Reading a series of nanobody variants against a DUF115 domain-containing protein

The target was a DUF115 domain-containing protein from the TACK group.

Target sequence: MAQALVEEYRFGRIVIEGKAYERDVIVTPSGVLSPWWRKEGHLLTLEDLEEAAEAQVDCVVIGTGYSGMMEVLDDVVERFRKKGVKVYIADTRKAVEIYNQLVQKGAKVLAAFHLTC

Starting nanobody, numbered sequentially along the chain: QVQLQESGGGLVQPGGSLRLSCAASGFSIIDGAMSWVRQAPGEGREWVSGILADFGLEDYADSVKGRFTIARDNVKNTLYLLMDSLKSDDTAVYYCAKNPGLSLSSKLEYIDSWGQGTQVTVSS

Folding the sequences together gives this model.
């Protein structure tokens, strides 16, 4: 069973498997975690991924918000790079496109989507 | 070691066209995201365009949409910026930039390598 596609995204709202989420999400092959909270709302650190950072995935996709305002610390990128896992970072509109293309190609993806600014 | 060399700048009249080139060495341009960034006299650096080639994704600043095209040649390991309908506001030093990881982002703090820049001057 392939990982679910993102069906819709707009400012503050994402639809996955027919369910709407209005708070930030982490998406893994196992499902969707929401609400996803960060210690600082504009900053993503490795600790903010919690146990999802240990998921066995081919790729990581990070959506930095509708306007791209979330900063991603280097430790996030380096953790996955050391495992040979590619990390894609874009504003969330583009990140959803990247996520869907990866899933359509059969990749297992860890995605973290910031839905607002 | 990563090196980026821009060329193709010059003096052009309003409405004119230029093609900028960025020769890359020390890495393959298909393995990451690449950007063009410009700095006008007396101003900060402004992200212009980026490409994440593996996904067919390109993005442009609103100020250049419809006039500029980012492109690449994988054989020559070279990034291009095709600039049409140039305006005086496009006068700037243009830099080729490599984004760390696979980032298609307008945030300049994610850039880990810069070229030396090439001057574009649009003047009648």
């Amino acid at each position: 069973m392939a990982q679910a596609l993102v069906e819709e995204y707009r400012f503050g709202r994402i639809v996955i498997e027919g369910k709407a989420y209005e708070r930030d999400v982490i998406v893994t092959p196992s499902g969707v975690l929401s609400p996803w909270w960060r210690k600082e709302g504009h900053l993503l650190t490795l600790e903010d991924l919690e146990e999802a950072a240990e998921a066995q995935v081919d790729c990581v996709v990070i959506g930095t918000g509708y306007s791209g305002m979330m900063e991603v610390l280097d430790d996030v990128v380096e953790r996955f790079r050391k495992k040979g896992v590619k990390v894609y970072i874009a504003d969330t509109r583009k990140a959803v496109e990247i996520y869907n293309q990866l899933v359509q190609k059969g990749a297992k993806v860890l995605a973290a989507f910031h839905l607002t600014c | 070691q990563v090196q980026l060399q821009e060329s193709g700048g010059g003096l052009v009249q309003p409405g004119g066209s230029l093609r900028l080139s960025c020769a890359a060495s020390g890495f393959s341009i298909i393995d990451g995201a690449m950007s063009w960034v410009r700095q006008a006299p007396g101003e900060g650096r402004e992200w212009v365009s980026g490409i994440l080639a593996d996904f067919g994704l390109e993005d442009y600043a609103d100020s250049v949409k419809g006039r500029f095209t980012i492109a690449r040649d994988n054989v020559k390991n070279t990034l291009y910026l095709l600039m049409d309908s140039l305006k005086s506001d496009d006068t700037a030093v243009y830099y080729c930039a490599k984004n760390p990881g696979l980032s298609l982002s307008s945030k300049l703090e994610y850039i880990d390598s810069w070229g030396q820049g090439t001057q574009v001057t649009v003047s009648s």

All structures here were computed rather than measured, as was every verdict on whether a mutation strengthened binding, weakened it or left it alone.

The first variant carried Lys107Pro in the nanobody's CDR3, where the lysine had hydrogen-bonded to the backbone of target Gly68 and Met69. Computed binding went down sharply, and the starting sequence remained the working design. The complex could not be modelled reliably. Proline cannot make those bonds, and its ring also restricts the backbone, which may have distorted the loop.

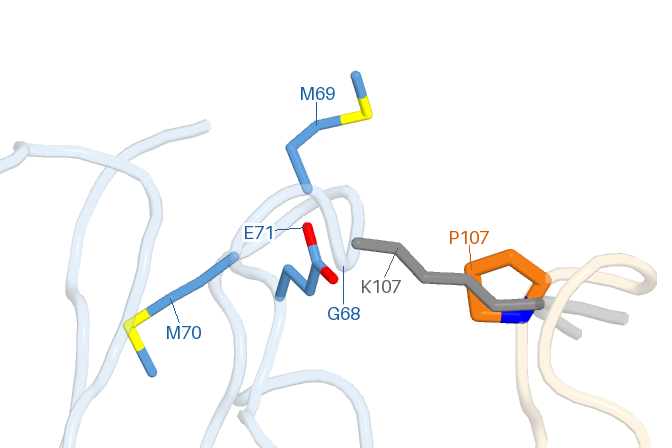
Lys107Pro beside target Gly68, Met69, Met70 and Glu71, with the old side chain in gray, the new one in orange and target residues in blue. Here and below, any dashes link polar atoms that lie close in one sampled model; the text follows the consensus of the predictions, so the two can differ.

Leu52Tyr/Asp59Tyr changed CDR2. Leu52 had rested against target Ile98, while Asp59 lay against target Lys94 and near the like-charged Asp91. The pair was expected to hurt and was dropped. No dependable binding arrangement emerged. The aromatic rings may have crowded the target's helix, though neither mutation could be blamed individually.

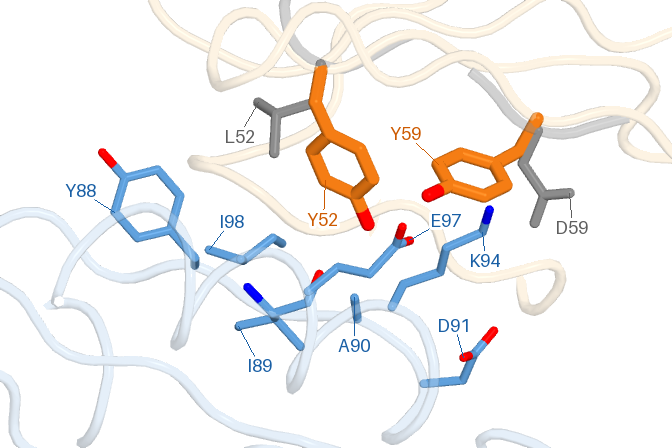
Leu52Tyr/Asp59Tyr laid onto the working design's pose, near target Tyr88, Asp91, Lys94 and Ile98.

Leu57Arg replaced another CDR2 residue that leaned on target Ile98. Computed binding fell steeply, so the leucine stayed. The nanobody's placement became uncertain, plausibly because a long, charged side chain was a poor cover for a hydrophobic patch with target Lys94 nearby.

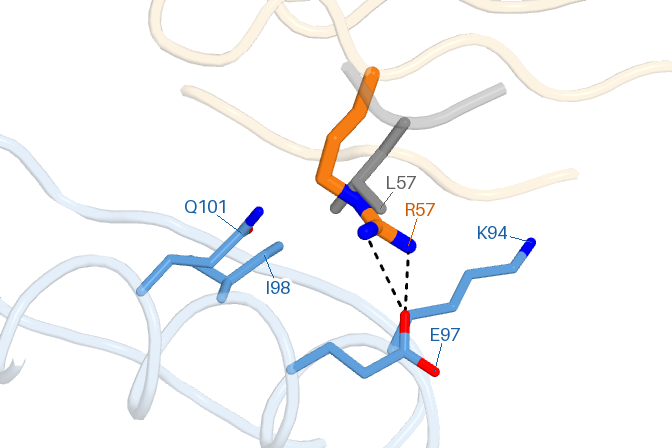
Leu57Arg with target Lys94, Glu97, Ile98 and Gln101.

Lys107Ile exchanged the CDR3 lysine that bonded to the backbone of target Gly68 and Met69 for a branched hydrocarbon. Predicted binding was about unchanged, and the lysine was retained. The isoleucine only grazed target Gly68, while the backbone of nanobody Glu58 gained a hydrogen bond to target Lys94. The lysine's bonds therefore seemed dispensable, suggesting that proline's earlier penalty came from its effect on the loop.

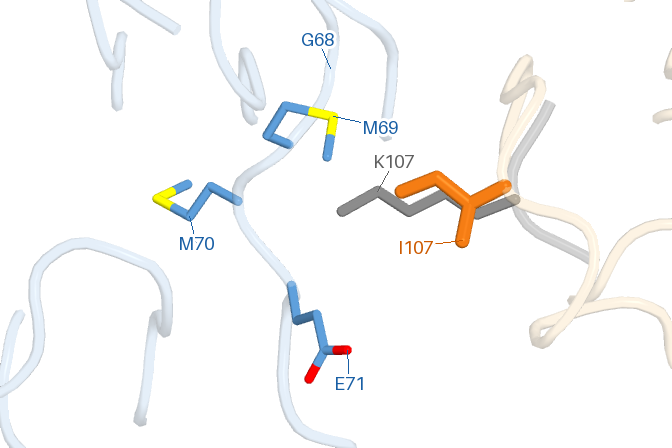
Lys107Ile alongside the target stretch from Gly68 to Glu71.

Phe55Gly removed a CDR2 ring that had touched target Tyr88, on a strand, and Ile98, Gln101 and Leu102, on a helix. The mutation was expected to hurt badly and was set aside. There was no trustworthy model of the complex, but glycine probably left the space between strand and helix empty and made the loop more flexible.

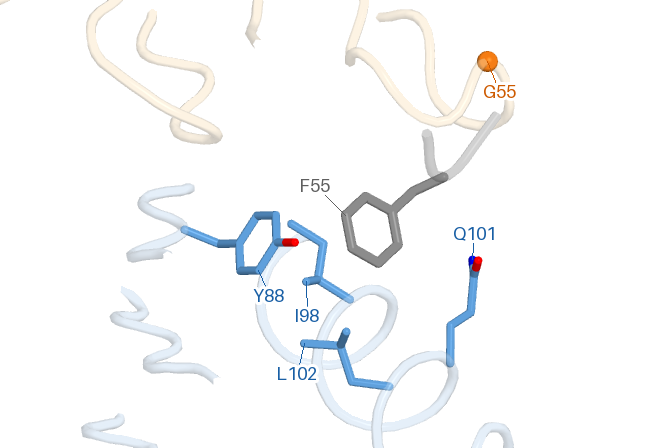
Phe55Gly laid onto the working design's pose, with target Tyr88, Ile98, Gln101 and Leu102.

Phe55Ile put a branched aliphatic side chain in place of the same ring between the target's strand and helix. Computed binding went up, and this variant became the working design. Ile55 kept the contacts with target Tyr88 and Ile98. Elsewhere, nanobody Lys107 settled against target Gly68, nanobody Asp59 was no longer near target Asp91, and nanobody Tyr110 lost its hydrogen bond to the backbone of target Val72. A compact hydrophobic group may have fitted better, even though it touched less of the helix.

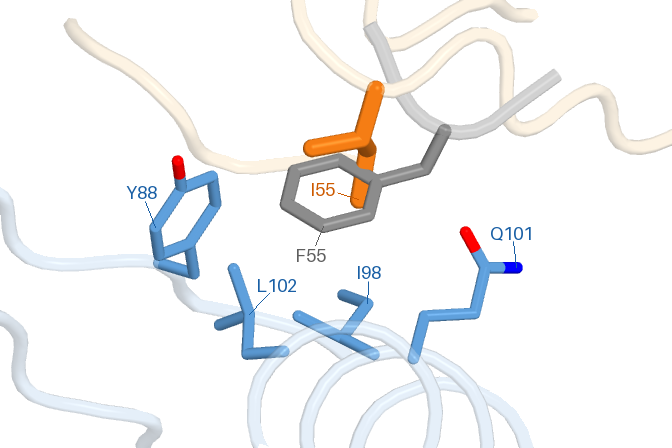
Phe55Ile among target Tyr88, Ile98, Gln101 and Leu102.

Next came Lys107Arg. In the new working design, the lysine lay against target Gly68 and hydrogen-bonded to the backbone of target Ser67. Computed binding held roughly level, and the mutation was not adopted. Arginine bonded to the backbone of target Gly68 and Met69. With lysine, arginine and isoleucine all tolerated, this position appeared to ask little of its side chain.

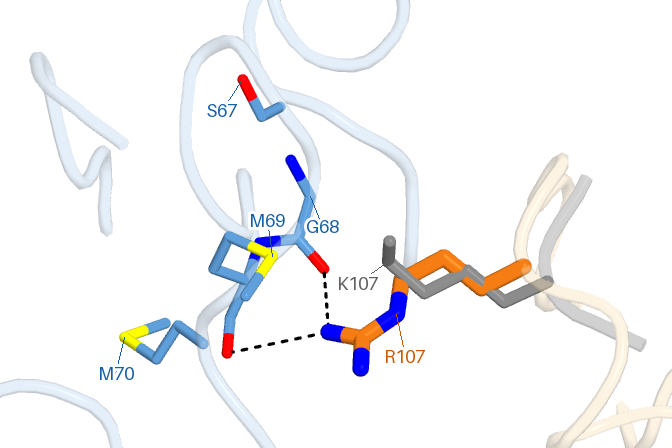
Lys107Arg next to target Ser67, Gly68, Met69 and Met70.

Ile55Tyr placed a phenol where the isoleucine had contacted target Tyr88 and Ile98. Predicted binding dropped a long way, and Ile55 was kept. No bound arrangement could be assigned with confidence. Since phenylalanine had been accommodated here, the added hydroxyl may have made the ring too long or been buried without a partner.

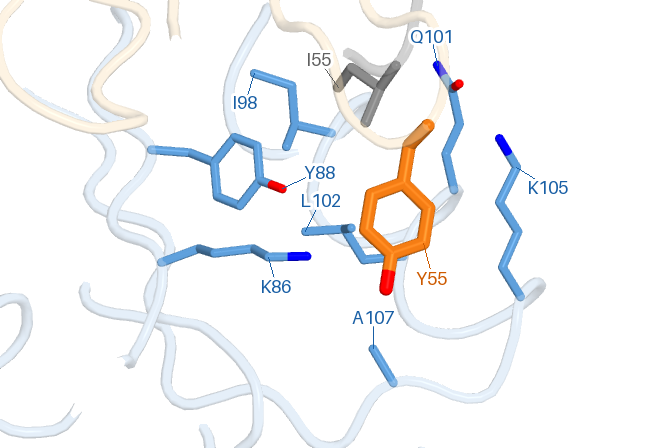
Ile55Tyr with surrounding target residues, including Tyr88, Ile98, Gln101 and Leu102.

Leu104Glu altered a CDR3 residue whose backbone was hydrogen-bonded to that of target Ile89. It was expected to hurt greatly and went no further. Glutamate preserved that bond, but nanobody Leu102 lost its own backbone bond to target Ile89, and nanobody Ile55 lost contact with target Tyr88. A charge that is costly to shield from water may have unsettled the pairing along the strand. A side chain can thus matter even where the visible contact runs through the backbone.

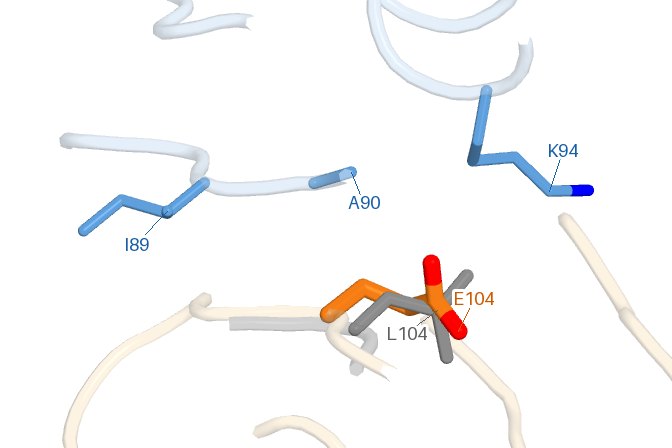
Leu104Glu near target Ile89, Ala90 and Lys94.

Leu102Phe enlarged a CDR3 residue that lay along target Lys86, Val87 and Tyr88 and shared a backbone hydrogen bond with target Ile89. The mutation was expected to help, and it joined Ile55 in the working design. Phe102 kept that bond and the contacts with Lys86 and Tyr88. Elsewhere in the nanobody, the Glu58 backbone bonded to target Lys94 and Asp59 again approached target Asp91, while Ile55 and Lys107 lost their packing against target Tyr88 and Gly68, respectively. These mixed shifts did not explain the gain, though a flat ring may have covered the strand's side chains better.

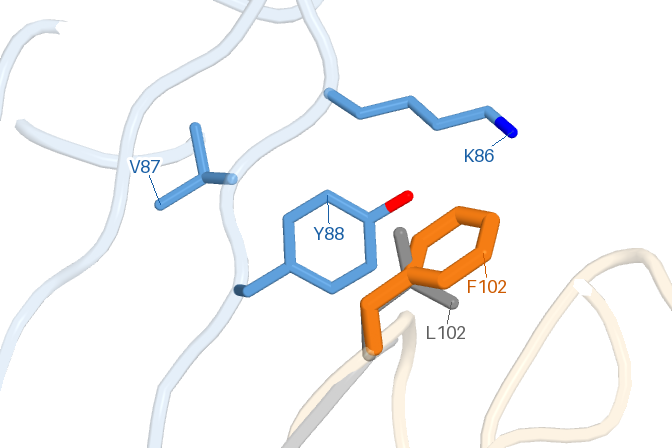
Leu102Phe against target Lys86, Val87 and Tyr88.

Asp54Val/Glu58Tyr replaced two acidic CDR2 residues. Asp54 had formed a salt bridge with target Lys86 and had both touched and hydrogen-bonded to target Tyr88, while Glu58 bonded through its backbone to target Lys94. Computed binding went down heavily, and the pair was discarded. The modelled complex was too uncertain to read. Valine can supply neither of the aspartate's polar interactions, which was a likely cause, but the tyrosine could also have contributed.

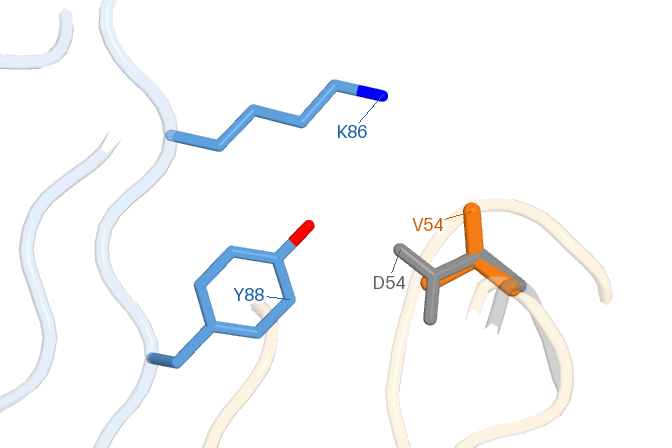
Asp54Val with target Lys86 and Tyr88.

Phe102Leu/Ser103Ile changed neighbours in CDR3, where Phe102 lay over target Lys86 and Tyr88 and Ser103 scarcely reached target Ile89. There was little change in computed binding, so the working design stood. Leu102 regained contact with target Val87, Ile103 rested on target Ile89, and nanobody Asp59 drew away from target Asp91. Because leucine alone had been less favorable than phenylalanine, the added packing at 103 may have made up the difference.

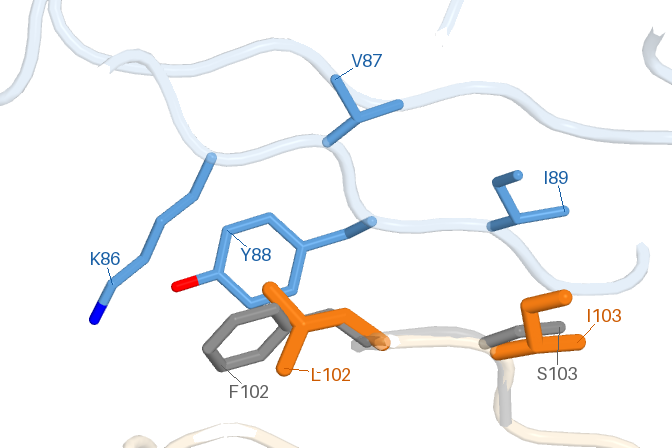
Phe102Leu/Ser103Ile along the target stretch from Lys86 to Ile89.

In Ile55Leu/Glu58Trp, the outgoing isoleucine had touched target Ile98, and the glutamate's backbone had bonded to target Lys94. The combination was expected to hurt severely and was not kept. Yet Leu55 contacted target Tyr88 and Ile98 and bonded through its backbone to target Gln101, while Trp58 preserved the bond to Lys94. The contacts did not account for the loss.

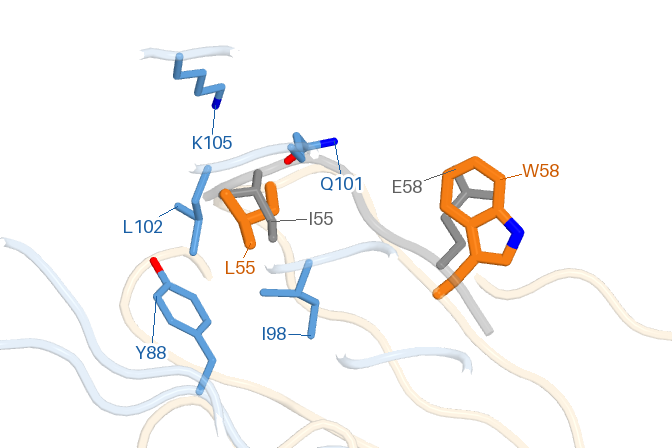
Ile55Leu/Glu58Trp with target Tyr88, Ile98, Gln101, Leu102 and Lys105.

Gly32Tyr added a large side chain at a CDR1 position with no persistent target contact. Predicted binding stayed about where it was, and the glycine remained. The tyrosine found no lasting partner on the target either, presumably because it lay outside the interface.

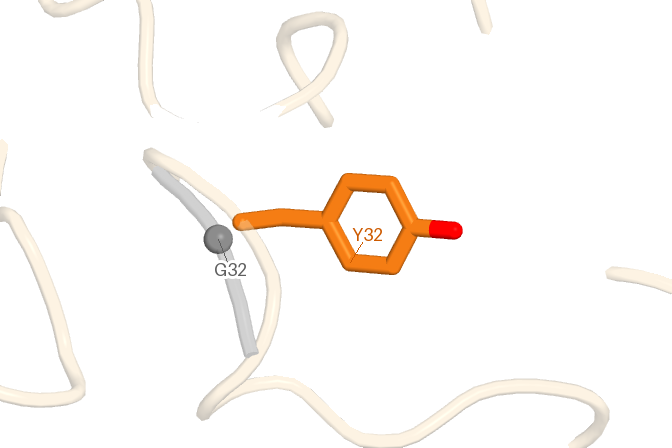
Gly32Tyr, with no target residue close enough to be drawn.

Ile55Leu/Phe102Tyr altered both contacting loops, at residues that had met target Ile98 and target Lys86 and Tyr88, respectively. Computed binding went down, and neither mutation was carried forward. Leu55 reached target Tyr88, Ile98 and Leu102 and made a backbone bond to Gln101, while Tyr102 reproduced the phenylalanine's contacts. Nanobody Leu57 shifted from target Glu97 to Gln101, and nanobody Lys107 lost a bond to the backbone of target Gly68. Leucine's shape may have suited position 55 less well, but it was never tested alone.

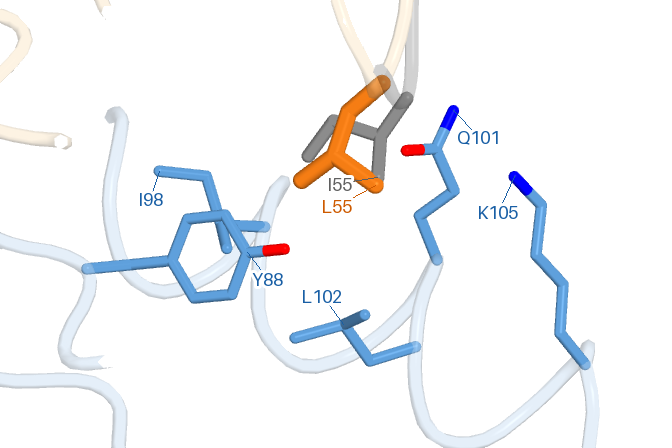
Ile55Leu amid target Tyr88, Ile98, Gln101, Leu102 and Lys105.

Leu57Ile/Glu58Thr brought two beta-branched residues into CDR2. Leu57 had lain against target Lys94, Glu97 and Ile98, and the Glu58 backbone had bonded to Lys94. Computed binding rose, and both mutations entered the working design. Ile57 extended the packing to target Gln101, and Thr58 kept the backbone bond. Nanobody Ile55 regained target Tyr88 and made a backbone bond to Gln101, although nanobody Asp59 lost a salt bridge with target Lys94. Branching near the backbone may have seated the loop better along the helix, but the credit belonged to the pair.

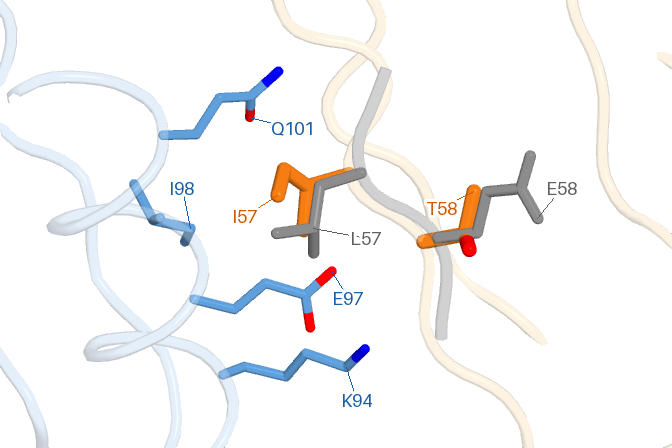
Leu57Ile/Glu58Thr beside target Lys94, Glu97, Ile98 and Gln101.

Phe102Leu/Ser103Ile was then applied to this background, where Phe102 still covered target Lys86 and Tyr88 and Ser103 only brushed target Ile89. It was expected to make little difference and was left out. As before, Leu102 added contact with target Val87 and Ile103 met target Ile89, consistent with two comparable ways of covering the strand.

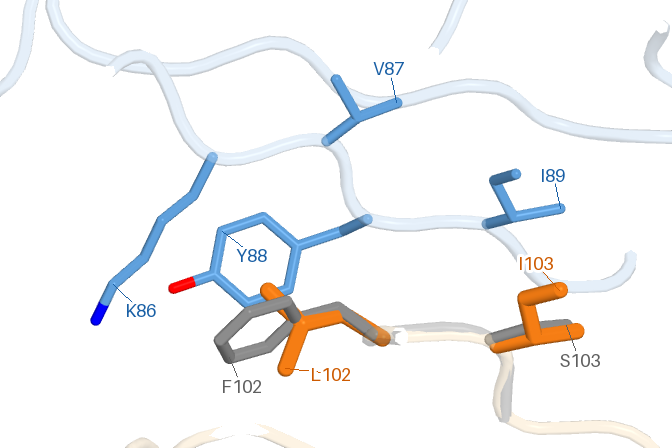
Phe102Leu/Ser103Ile with target Lys86, Val87, Tyr88 and Ile89.

Asp54Thr/Asp59Tyr replaced two CDR2 aspartates. Asp54 had held target Lys86 by a salt bridge and Tyr88 by a hydrogen bond, while Asp59 sat against target Lys94 near Asp91. Computed binding went far down, and both aspartates stayed. No reliable complex was obtained. Losing the salt bridge, adding bulk at 59, or both may have outweighed any relief of charge repulsion.

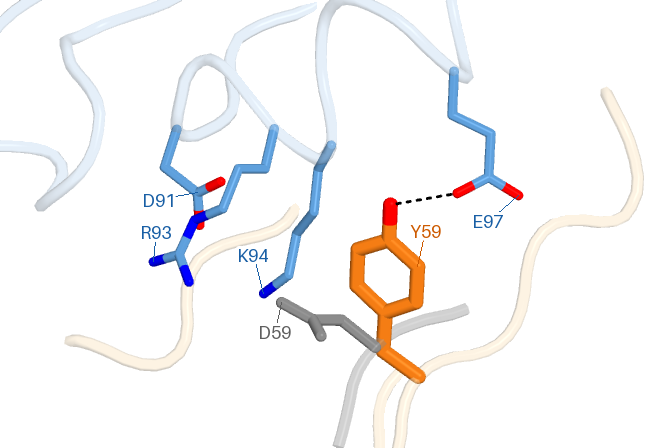
Asp59Tyr near target Asp91, Arg93, Lys94 and Glu97.

The best design overall carried Phe55Ile/Leu57Ile/Glu58Thr/Leu102Phe. Its predicted binding was far better than that of the starting nanobody, and its interface was modelled with confidence.

Final sequence: QVQLQESGGGLVQPGGSLRLSCAASGFSIIDGAMSWVRQAPGEGREWVSGILADIGITDYADSVKGRFTIARDNVKNTLYLLMDSLKSDDTAVYYCAKNPGFSLSSKLEYIDSWGQGTQVTVSS

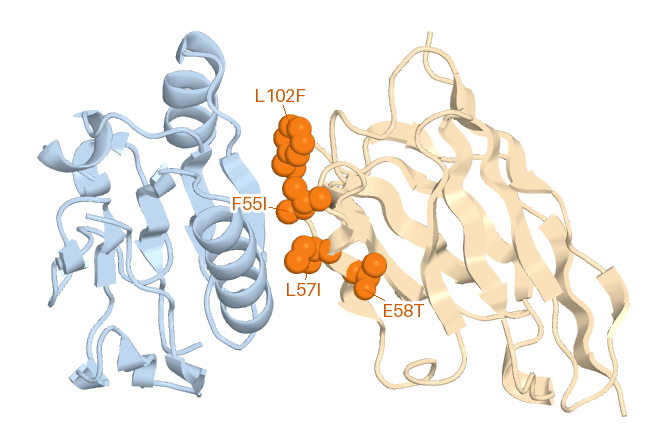
The whole final complex, with the target in pale blue, the nanobody in pale orange and the side chains that differ from the start as orange spheres.

The predictions favored a binder that covered target Tyr88 and the helix face around Ile98 with hydrophobic CDR2 side chains of moderate size: Leu52, Ile55 and Ile57, the last accompanied by Thr58. Beside them, nanobody Asp54 supplied a negative charge for target Lys86 and a hydrogen bond for Tyr88. Both variants lacking it fared much worse, although each carried a second mutation. In CDR3, the models favored backbone pairing with target Ile89 through positions 102 and 104, with leucine at 104 and either phenylalanine at 102 or leucine there together with Ile103.

The predictions argued against glycine or tyrosine at nanobody position 55, arginine at 57, glutamate at 104 and proline at the otherwise tolerant 107. Aromatic residues at 52, 58 and 59, leucine at 55 and tyrosine at 102 appeared only in unfavorable pairs, so the case against each was less certain. Overall, computed binding seemed to depend more on a close hydrophobic fit and undisturbed backbone pairing than on how much of the target a side chain reached.